# Fitting a minibinder to a Fido domain

The chemical problem at this site is to cover greasy side chains while accommodating the charged ones beside them. The target, a Fido domain-containing protein from Aminipila luticellarii, presents helical leucines and isoleucines, a loop bearing proline and phenylalanine, and nearby arginines and acids. All structures and binding effects here are computed estimates that experiments would have to confirm.

Target sequence: MNENGAQNLHPILLAAYAHKRLVDIHPFTDGNGRTARLLMNLILINKGYCAVSIPPVLRHEYIEALQIAQSKVKPSVELFNQLIAECELEAQKDYLRMFRIS

Starting binder, a 93-residue helical miniprotein: SDEALQFILMLFVALGLSPEDFLRFVEALASGASRARLTSVLRSMIAGRRISRRVRRLFRELERARRRSPGDPDMSLVFDIFREVLRELARRQ

A model of the two together, with the target as the first chain:
Amino acid sequence: MNENGAQNLHPILLAAYAHKRLVDIHPFTDGNGRTARLLMNLILINKGYCAVSIPPVLRHEYIEALQIAQSKVKPSVELFNQLIAECELEAQKDYLRMFRIS
Amino acid sequence: SDEALQFILMLFVALGLSPEDFLRFVEALASGASRARLTSVLRSMIAGRRISRRVRRLFRELERARRRSPGDPDMSLVFDIFREVLRELARRQ
Repeated sequence: MNENGAQNLHPILLAAYAHKRLVDIHPFTDGNGRTARLLMNLILINKGYCAVSIPPVLRHEYIEALQIAQSKVKPSVELFNQLIAECELEAQKDYLRMFRIS
Repeated sequence: SDEALQFILMLFVALGLSPEDFLRFVEALASGASRARLTSVLRSMIAGRRISRRVRRLFRELERARRRSPGDPDMSLVFDIFREVLRELARRQ
């Protein structure tokens, strides 16, 4: 896509895209999830967003969302993008709570 | 290995390279590009960049990680490529 396409994605969507892209590339023999999450967070921070983590309670949902995004029949990134956006929202809420307390 | 890939990412960030540059490099790596081709691609990407204190620290950590994993071909490949390219860049500074 040109500058008006994929490169103009909302920062959360761009970060999720980069995460999925790295997992799809699979450059080494083992899963690349830890580095993919790091890449995603570097993009988010560079764009002024909070870093996110996938809490253990959402691990199954996170794996399933990636599997659906990688489906060969009808791939969809909607669940994965939604999960990342929800985690970012929670991170921003936590950040704001910290400032209200102090 | 996750560790080898993480070193590539951290060094790219420290060298001021973009997420797109990182993804293109790892795509070439995954497609089976030769060491010589990967070295040439990286050399082109970092032409004119400065070797910061952070880059030097990360390369030292990469060297240590390689020593801890002597049978890891991914770590050896990453170390060899960055050693060659960073030595060249340092000679120009």

Every swap is made in the binder, and each design is built from and compared with the running best, initially this starting sequence.

## Around the target's loop and Arg34

The first design puts valine in place of Asp74, which rests against target Phe28 from binder helix 5. It is predicted to bind far worse. Valine makes no steady contact, and binder Leu29 also loses Phe28, suggesting that a branched side chain here unsettles the packing around the ring.

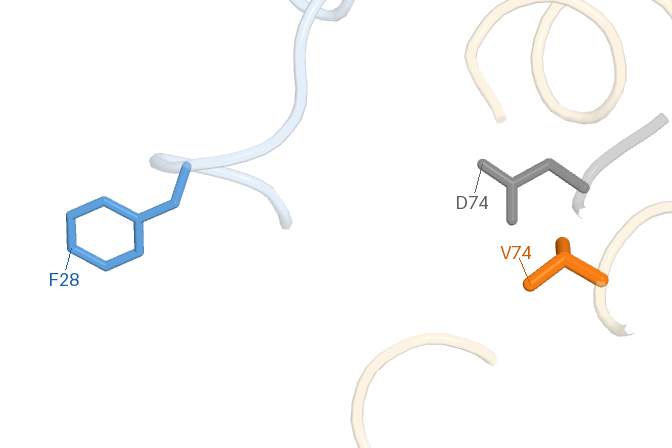
Valine (orange) in place of Asp74 (gray), with target Phe28 (blue). Dashes in these pictures mark polar contacts in a single prediction; the discussion ignores those that don't recur across predictions.

Next come glutamate in place of Asp2, valine in place of Leu9 and aspartate in place of Glu27. Asp2 touches target Arg34; Leu9 meets target Thr35, Leu38, Leu39 and Leu42; Glu27 pairs with target Arg21 and touches Ile25. By the score, this design is far inferior. Glu2 gains a salt bridge to Arg34, but Val9 gives up Thr35 and Leu42, and Asp27 loses Arg21. Either shortening could contribute.

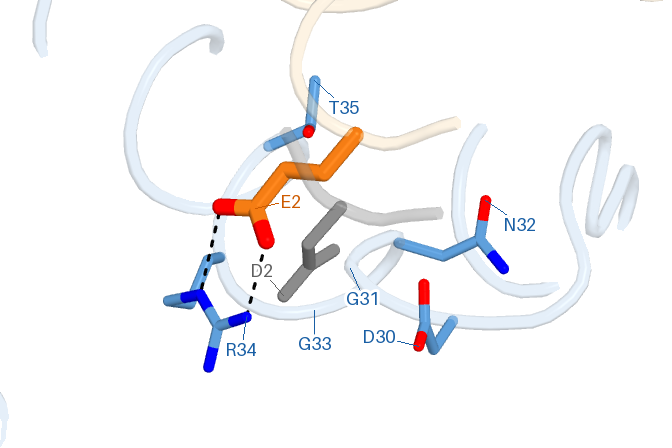
Glutamate in place of Asp2, with the target's Asp30 to Thr35.

Isoleucine in place of Leu5 alters a helix 1 residue nestled among target Leu22, Pro27, Phe28, Asn32 and Thr35. Predicted binding is about the same. Isoleucine keeps only Phe28 and Thr35, while binder Met75 picks up Phe28, perhaps compensating.

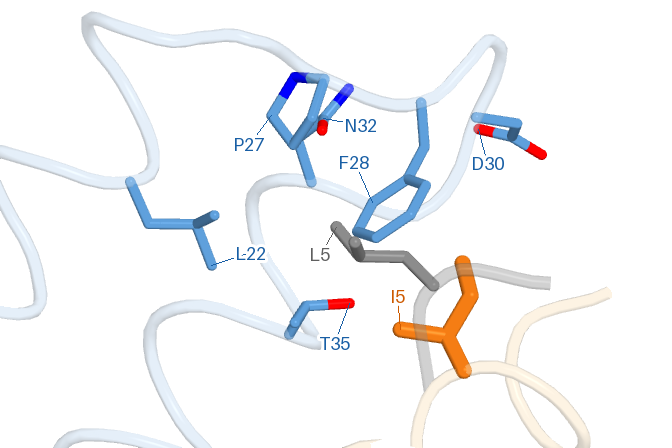
Isoleucine in place of Leu5, with target Leu22, Pro27, Phe28, Asn32 and Thr35.

Further along helix 1, aspartate goes in place of Met10, which lies against target Leu38. The design is predicted to bind much worse, and no reliable binding arrangement emerges. A charge beside leucine would probably shed water with nothing to pair with.

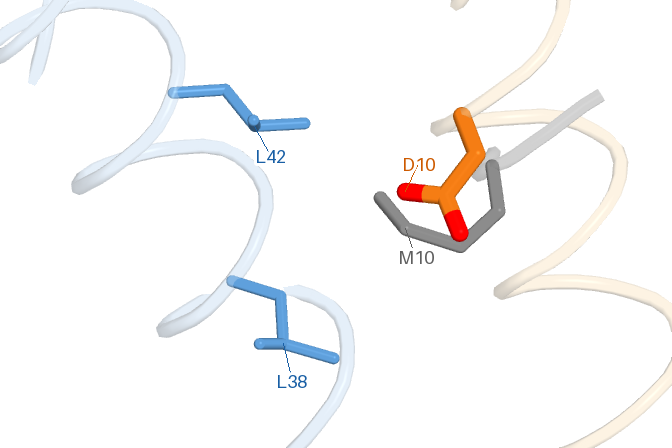
Aspartate in place of Met10, with target Leu38 and Leu42.

Glutamate in place of Asp2, the loop residue touching target Arg34, now appears alone. It is inferior by the score. Glu2 forms a salt bridge with Arg34 and reaches target Gly31, so the contacts do not explain the decline.

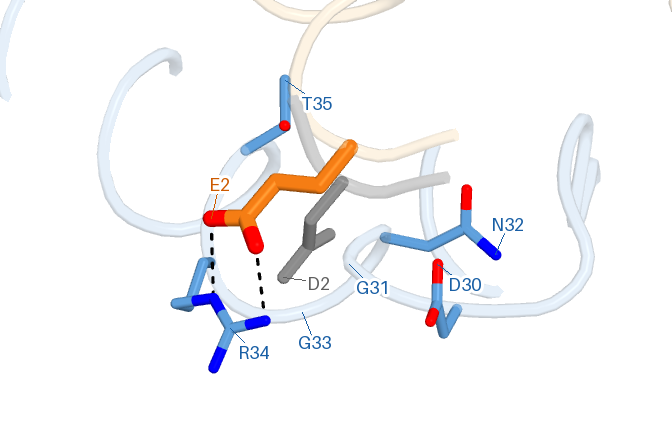
Glutamate in place of Asp2, with target Gly31, Arg34 and their neighbors.

The next swap is glutamate in place of Gln6, which only grazes target Arg34, Thr35 and Leu38. This design is predicted to bind better and becomes the running best. Glu6 forms a salt bridge with Arg34, and since its size hardly changes, the added charge is the likely reason.

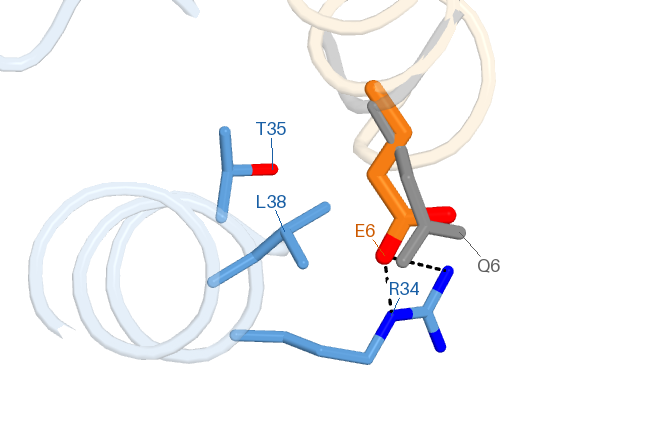
Glutamate in place of Gln6, with target Arg34, Thr35 and Leu38.

## Where the first two helices meet the target

One design combines phenylalanine in place of Leu5, valine in place of Glu6 and methionine in place of Leu29. The old residues respectively sit between the target's loop and Thr35, pair with its Arg34 and touch its Phe28. The score rates this far inferior, and the placement becomes uncertain. Crowding at position 5 and the lost charge are both plausible causes.

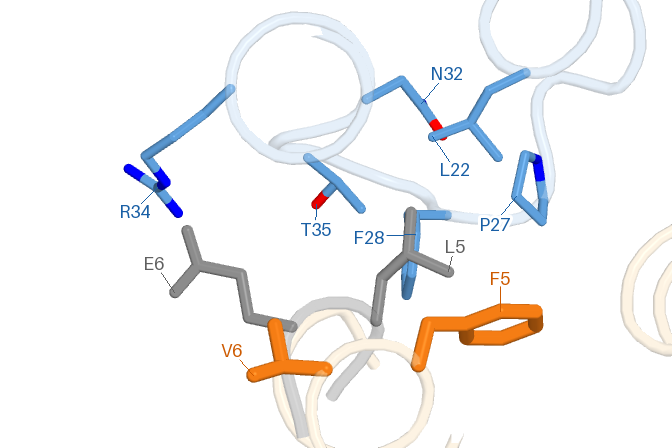
Phenylalanine in place of Leu5 and valine in place of Glu6, with target Pro27, Phe28, Arg34 and Thr35.

Another has lysine in place of binder Glu3, alanine in place of Pro19 and leucine in place of Val78. Glu3 has no steady partner, Pro19 in helix 2 contacts target Leu39 and Ile43, and Val78 brushes target Phe28. Binding is predicted to be worse. Ala19 keeps only Ile43, Leu78 leaves the interface, and Lys3 skims the like-charged target Arg34. Any of these could matter.

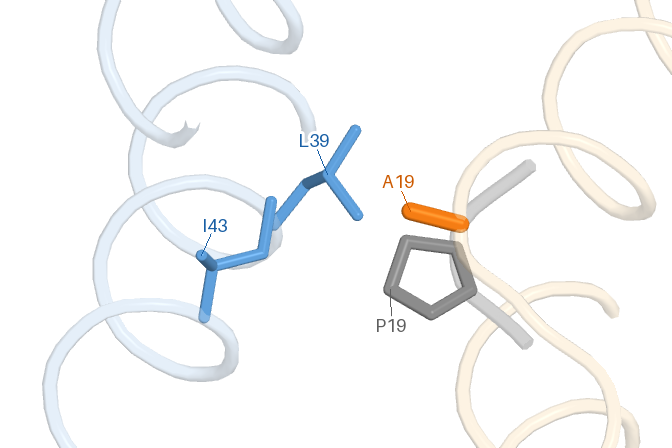
Alanine in place of Pro19, with target Leu39 and Ile43.

Then come tryptophan in place of Ser1, tyrosine in place of Glu6 and tryptophan in place of Leu29. Ser1 grazes target Phe28 and Asp30, Glu6 pairs with target Arg34, and Leu29 touches Phe28. The result is far inferior by the score, with no dependable docking. The rings may be too bulky, and the Glu6 charge is gone too.

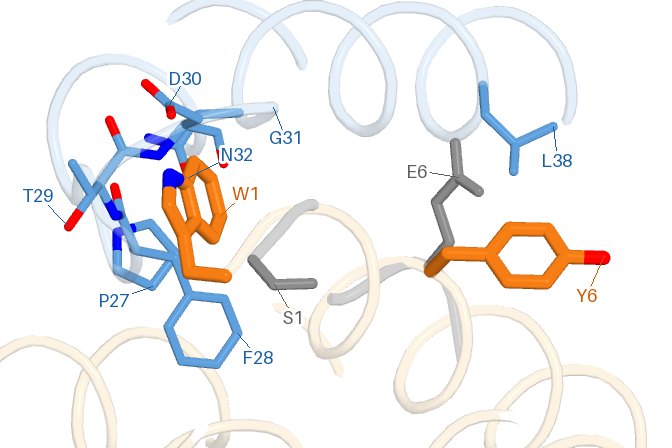
Tryptophan in place of Ser1 and tyrosine in place of Glu6, overlaid on the earlier pose, with the target's Pro27 to Asn32 and Leu38.

The following design has glutamate in place of Ala14, methionine in place of Val26 and glutamate in place of Asp74. Ala14 has no steady contact, Val26 meets target Ile25 and Pro27, and Asp74 touches target Phe28. It is superior by the score, and all three swaps carry forward. Met26 trades Ile25 for target Leu22, Glu74 keeps Phe28, and Glu14 finds no steady partner. Methionine's reach may help, though no design isolates it.

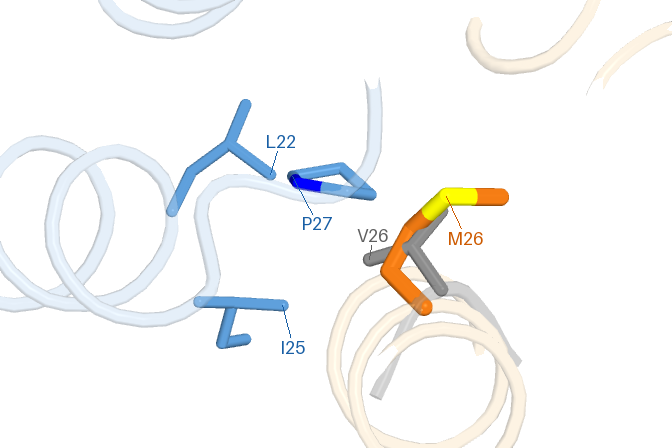
Methionine in place of Val26, with target Leu22, Ile25 and Pro27.

## The Arg21 edge and the hydrophobic center

Aspartate in place of Glu20 shortens a helix 2 residue that pairs with target Arg21 while lying near target Glu3. The design is predicted to bind far worse. Asp20 loses the salt bridge but stays near the like charge, apparently keeping the repulsion without the attraction.

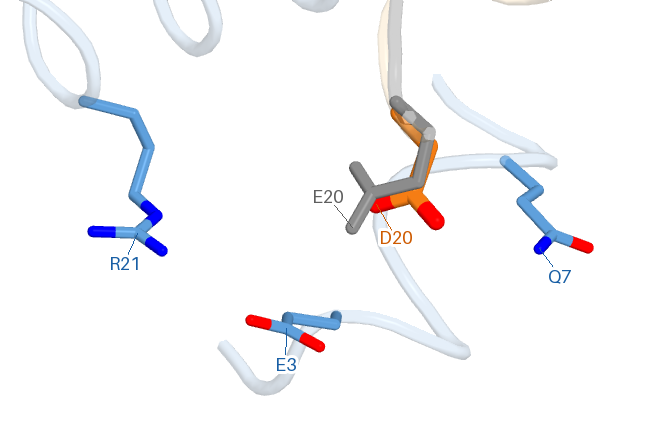
Aspartate in place of Glu20, with target Glu3, Gln7 and Arg21.

Next are alanine in place of Leu5, arginine in place of Phe22 and lysine in place of Arg24. Leu5 contacts target Phe28, Asn32 and Thr35, Phe22 meets target Leu22, and Arg24 pairs with target Glu3. By the score this is far inferior, and the complex is poorly defined. Alanine may leave a cavity, while Arg22 would bring charge into a greasy patch.

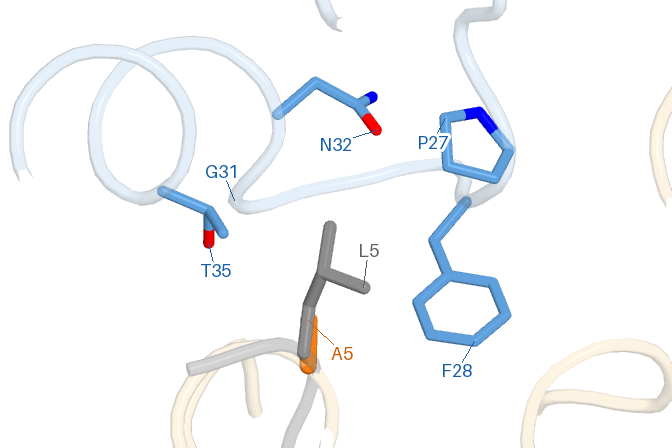
Alanine in place of Leu5, overlaid on the earlier pose, with target Pro27, Phe28, Asn32 and Thr35.

Isoleucine in place of Leu5 returns, with tryptophan in place of Leu9 and phenylalanine in place of Ala30. Leu5 lies by the target's loop, Leu9 spans its Thr35, Leu38, Leu39 and Leu42, and Ala30 touches its Ile25. Predicted binding is much worse, with no trustworthy pose. Ile5 alone was tolerated earlier, so suspicion falls on the two large rings.

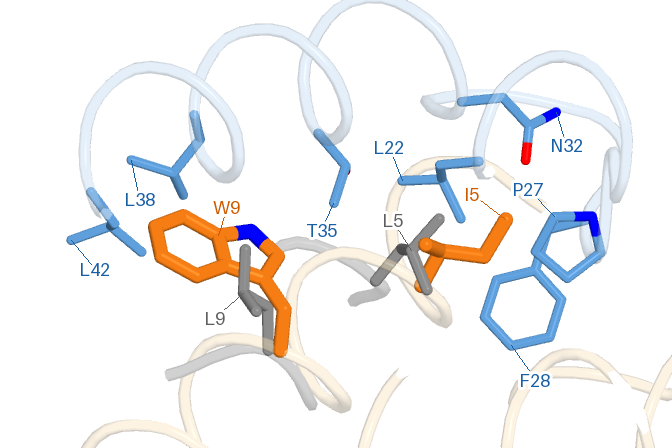
Tryptophan in place of Leu9 and isoleucine in place of Leu5, overlaid on the earlier pose, with target Phe28, Thr35, Leu38 and Leu42.

## The polar rim and its neighbors

Glutamine in place of Asp2 accompanies alanine in place of Pro19 and isoleucine in place of Val78. Asp2 now pairs with target Arg34, Pro19 contacts target Leu39 and Ile43, and Val78 meets target Phe28. This design is inferior by the score. Gln2 exchanges the salt bridge for a backbone hydrogen bond to target Asp30, while Ala19 and Ile78 only graze their partners. Looser packing may contribute.

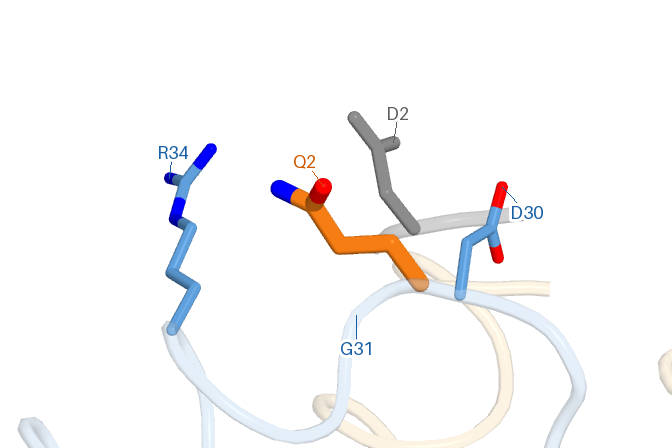
Glutamine in place of Asp2, with target Asp30, Gly31 and Arg34.

Another design takes alanine in place of Glu6, histidine in place of Glu20 and tyrosine in place of Glu27. Glu6 pairs with target Arg34, the other two with target Arg21. It is predicted to bind far worse. Ala6 merely brushes target Thr35 and Leu38, His20 has no steady contact, and Tyr27 keeps target Ile25. Losing these salt bridges together is the likely cost.

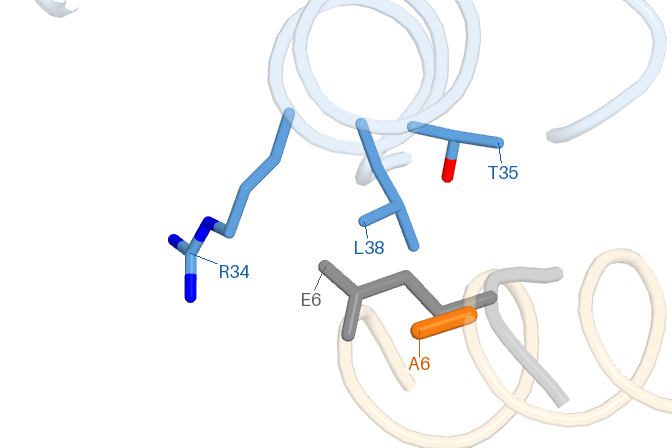
Alanine in place of Glu6, with target Arg34, Thr35 and Leu38.

Now come serine in place of Asp2, aspartate in place of Glu27 and valine in place of Met75. Asp2 pairs with target Arg34, Glu27 pairs with target Arg21 near target Glu3, and Met75 touches target Phe28. The score finds this superior, making it the running best. Ser2 hydrogen-bonds to Arg34 and touches target Asp30, and Val75 keeps Phe28. Asp27 stays on target Ile25, losing both the salt bridge and the nearby like charge. Less crowding of acids may help, but the credit cannot be divided.

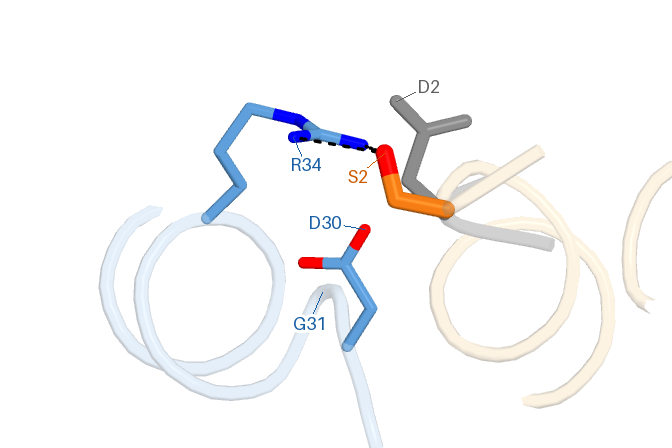
Serine in place of Asp2, with target Asp30, Gly31 and Arg34.

Aspartate in place of Glu20, still paired with target Arg21 near target Glu3, recurs on this new background. Predicted binding is essentially unchanged. This time Asp20 keeps the salt bridge, suggesting that the pairing matters more than side-chain length.

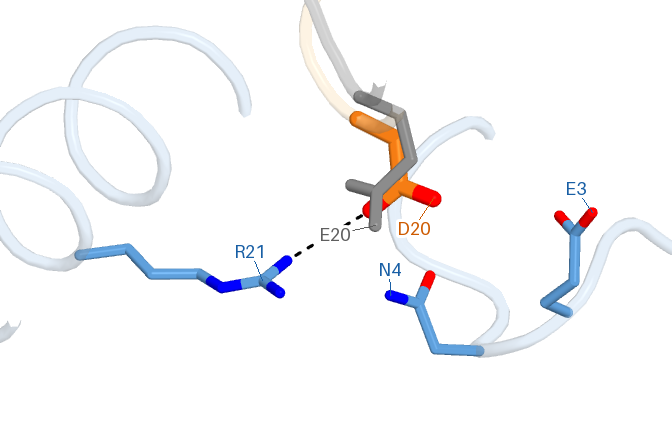
Aspartate in place of Glu20, with target Glu3, Asn4 and Arg21.

Isoleucine in place of Ala4 joins isoleucine in place of Leu9 and leucine in place of Glu20. Ala4 grazes target Phe28, Leu9 spans target Thr35, Leu38, Leu39 and Leu42, and Glu20 pairs with target Arg21. The design is predicted to bind worse. Ile4 has no steady contact, Ile9 keeps only Leu38, and Leu20 lies against target Glu3, Gln7 and Leu14. Thinner packing at position 9 and the missing salt bridge may both count.

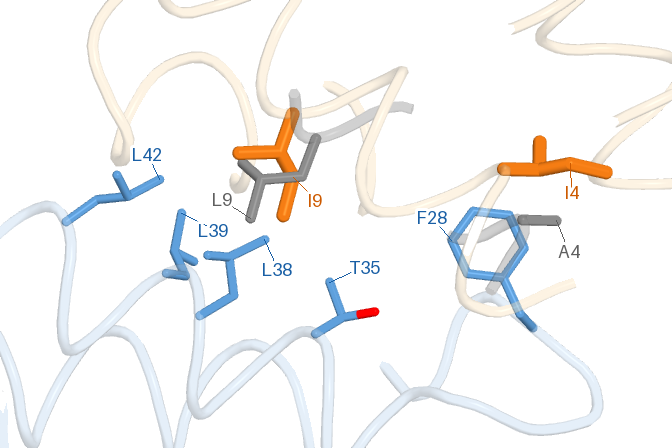
Isoleucine in place of Leu9 and of Ala4, with target Phe28, Thr35, Leu38, Leu39 and Leu42.

## What this target wants

The best design overall carries Ser2, Glu6, Glu14, Met26, Asp27, Glu74 and Val75. It is predicted to bind far better than the start, with a confidently modelled interface.

Final sequence: SSEALEFILMLFVELGLSPEDFLRFMDALASGASRARLTSVLRSMIAGRRISRRVRRLFRELERARRRSPGDPEVSLVFDIFREVLRELARRQ

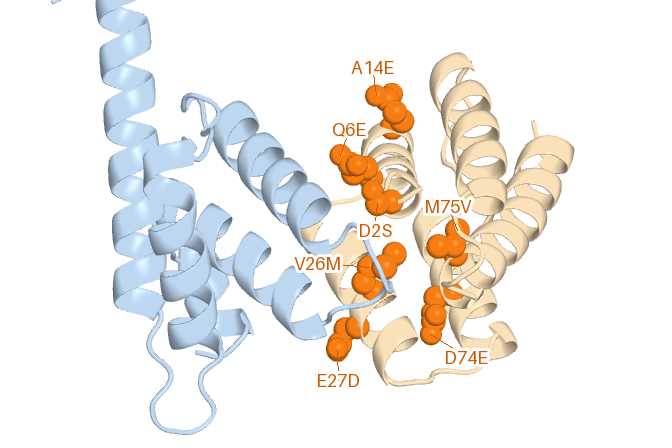
The final complex, with the target pale blue, the binder pale orange and side chains that differ from the start as orange spheres.

The predictions favor a hydrophobic center with acids at its edges. On binder helix 1, leucine or isoleucine at position 5 meets the target's loop, while Leu9 and Met10 cover the area around target Leu38. On helix 2, Pro19, Phe22, Leu23 and Met26 cover target Leu22, Pro27, Leu39 and Ile43. Binder Ile8, Leu29, Glu74, Val75 and Val78 surround target Phe28.

At the edges, the predictions favor glutamate at position 6 for target Arg34, and an acid at position 20 that reaches target Arg21. Serine suits position 2 in the final combination, and an added salt bridge is no guarantee of improvement. They disfavor aspartate at 10, valine at 74 and glutamate at 2. With less certainty, because the swaps came in groups, they also argue against replacing Leu9 or Pro19, putting charge at 22, and crowding the interface with new aromatic rings.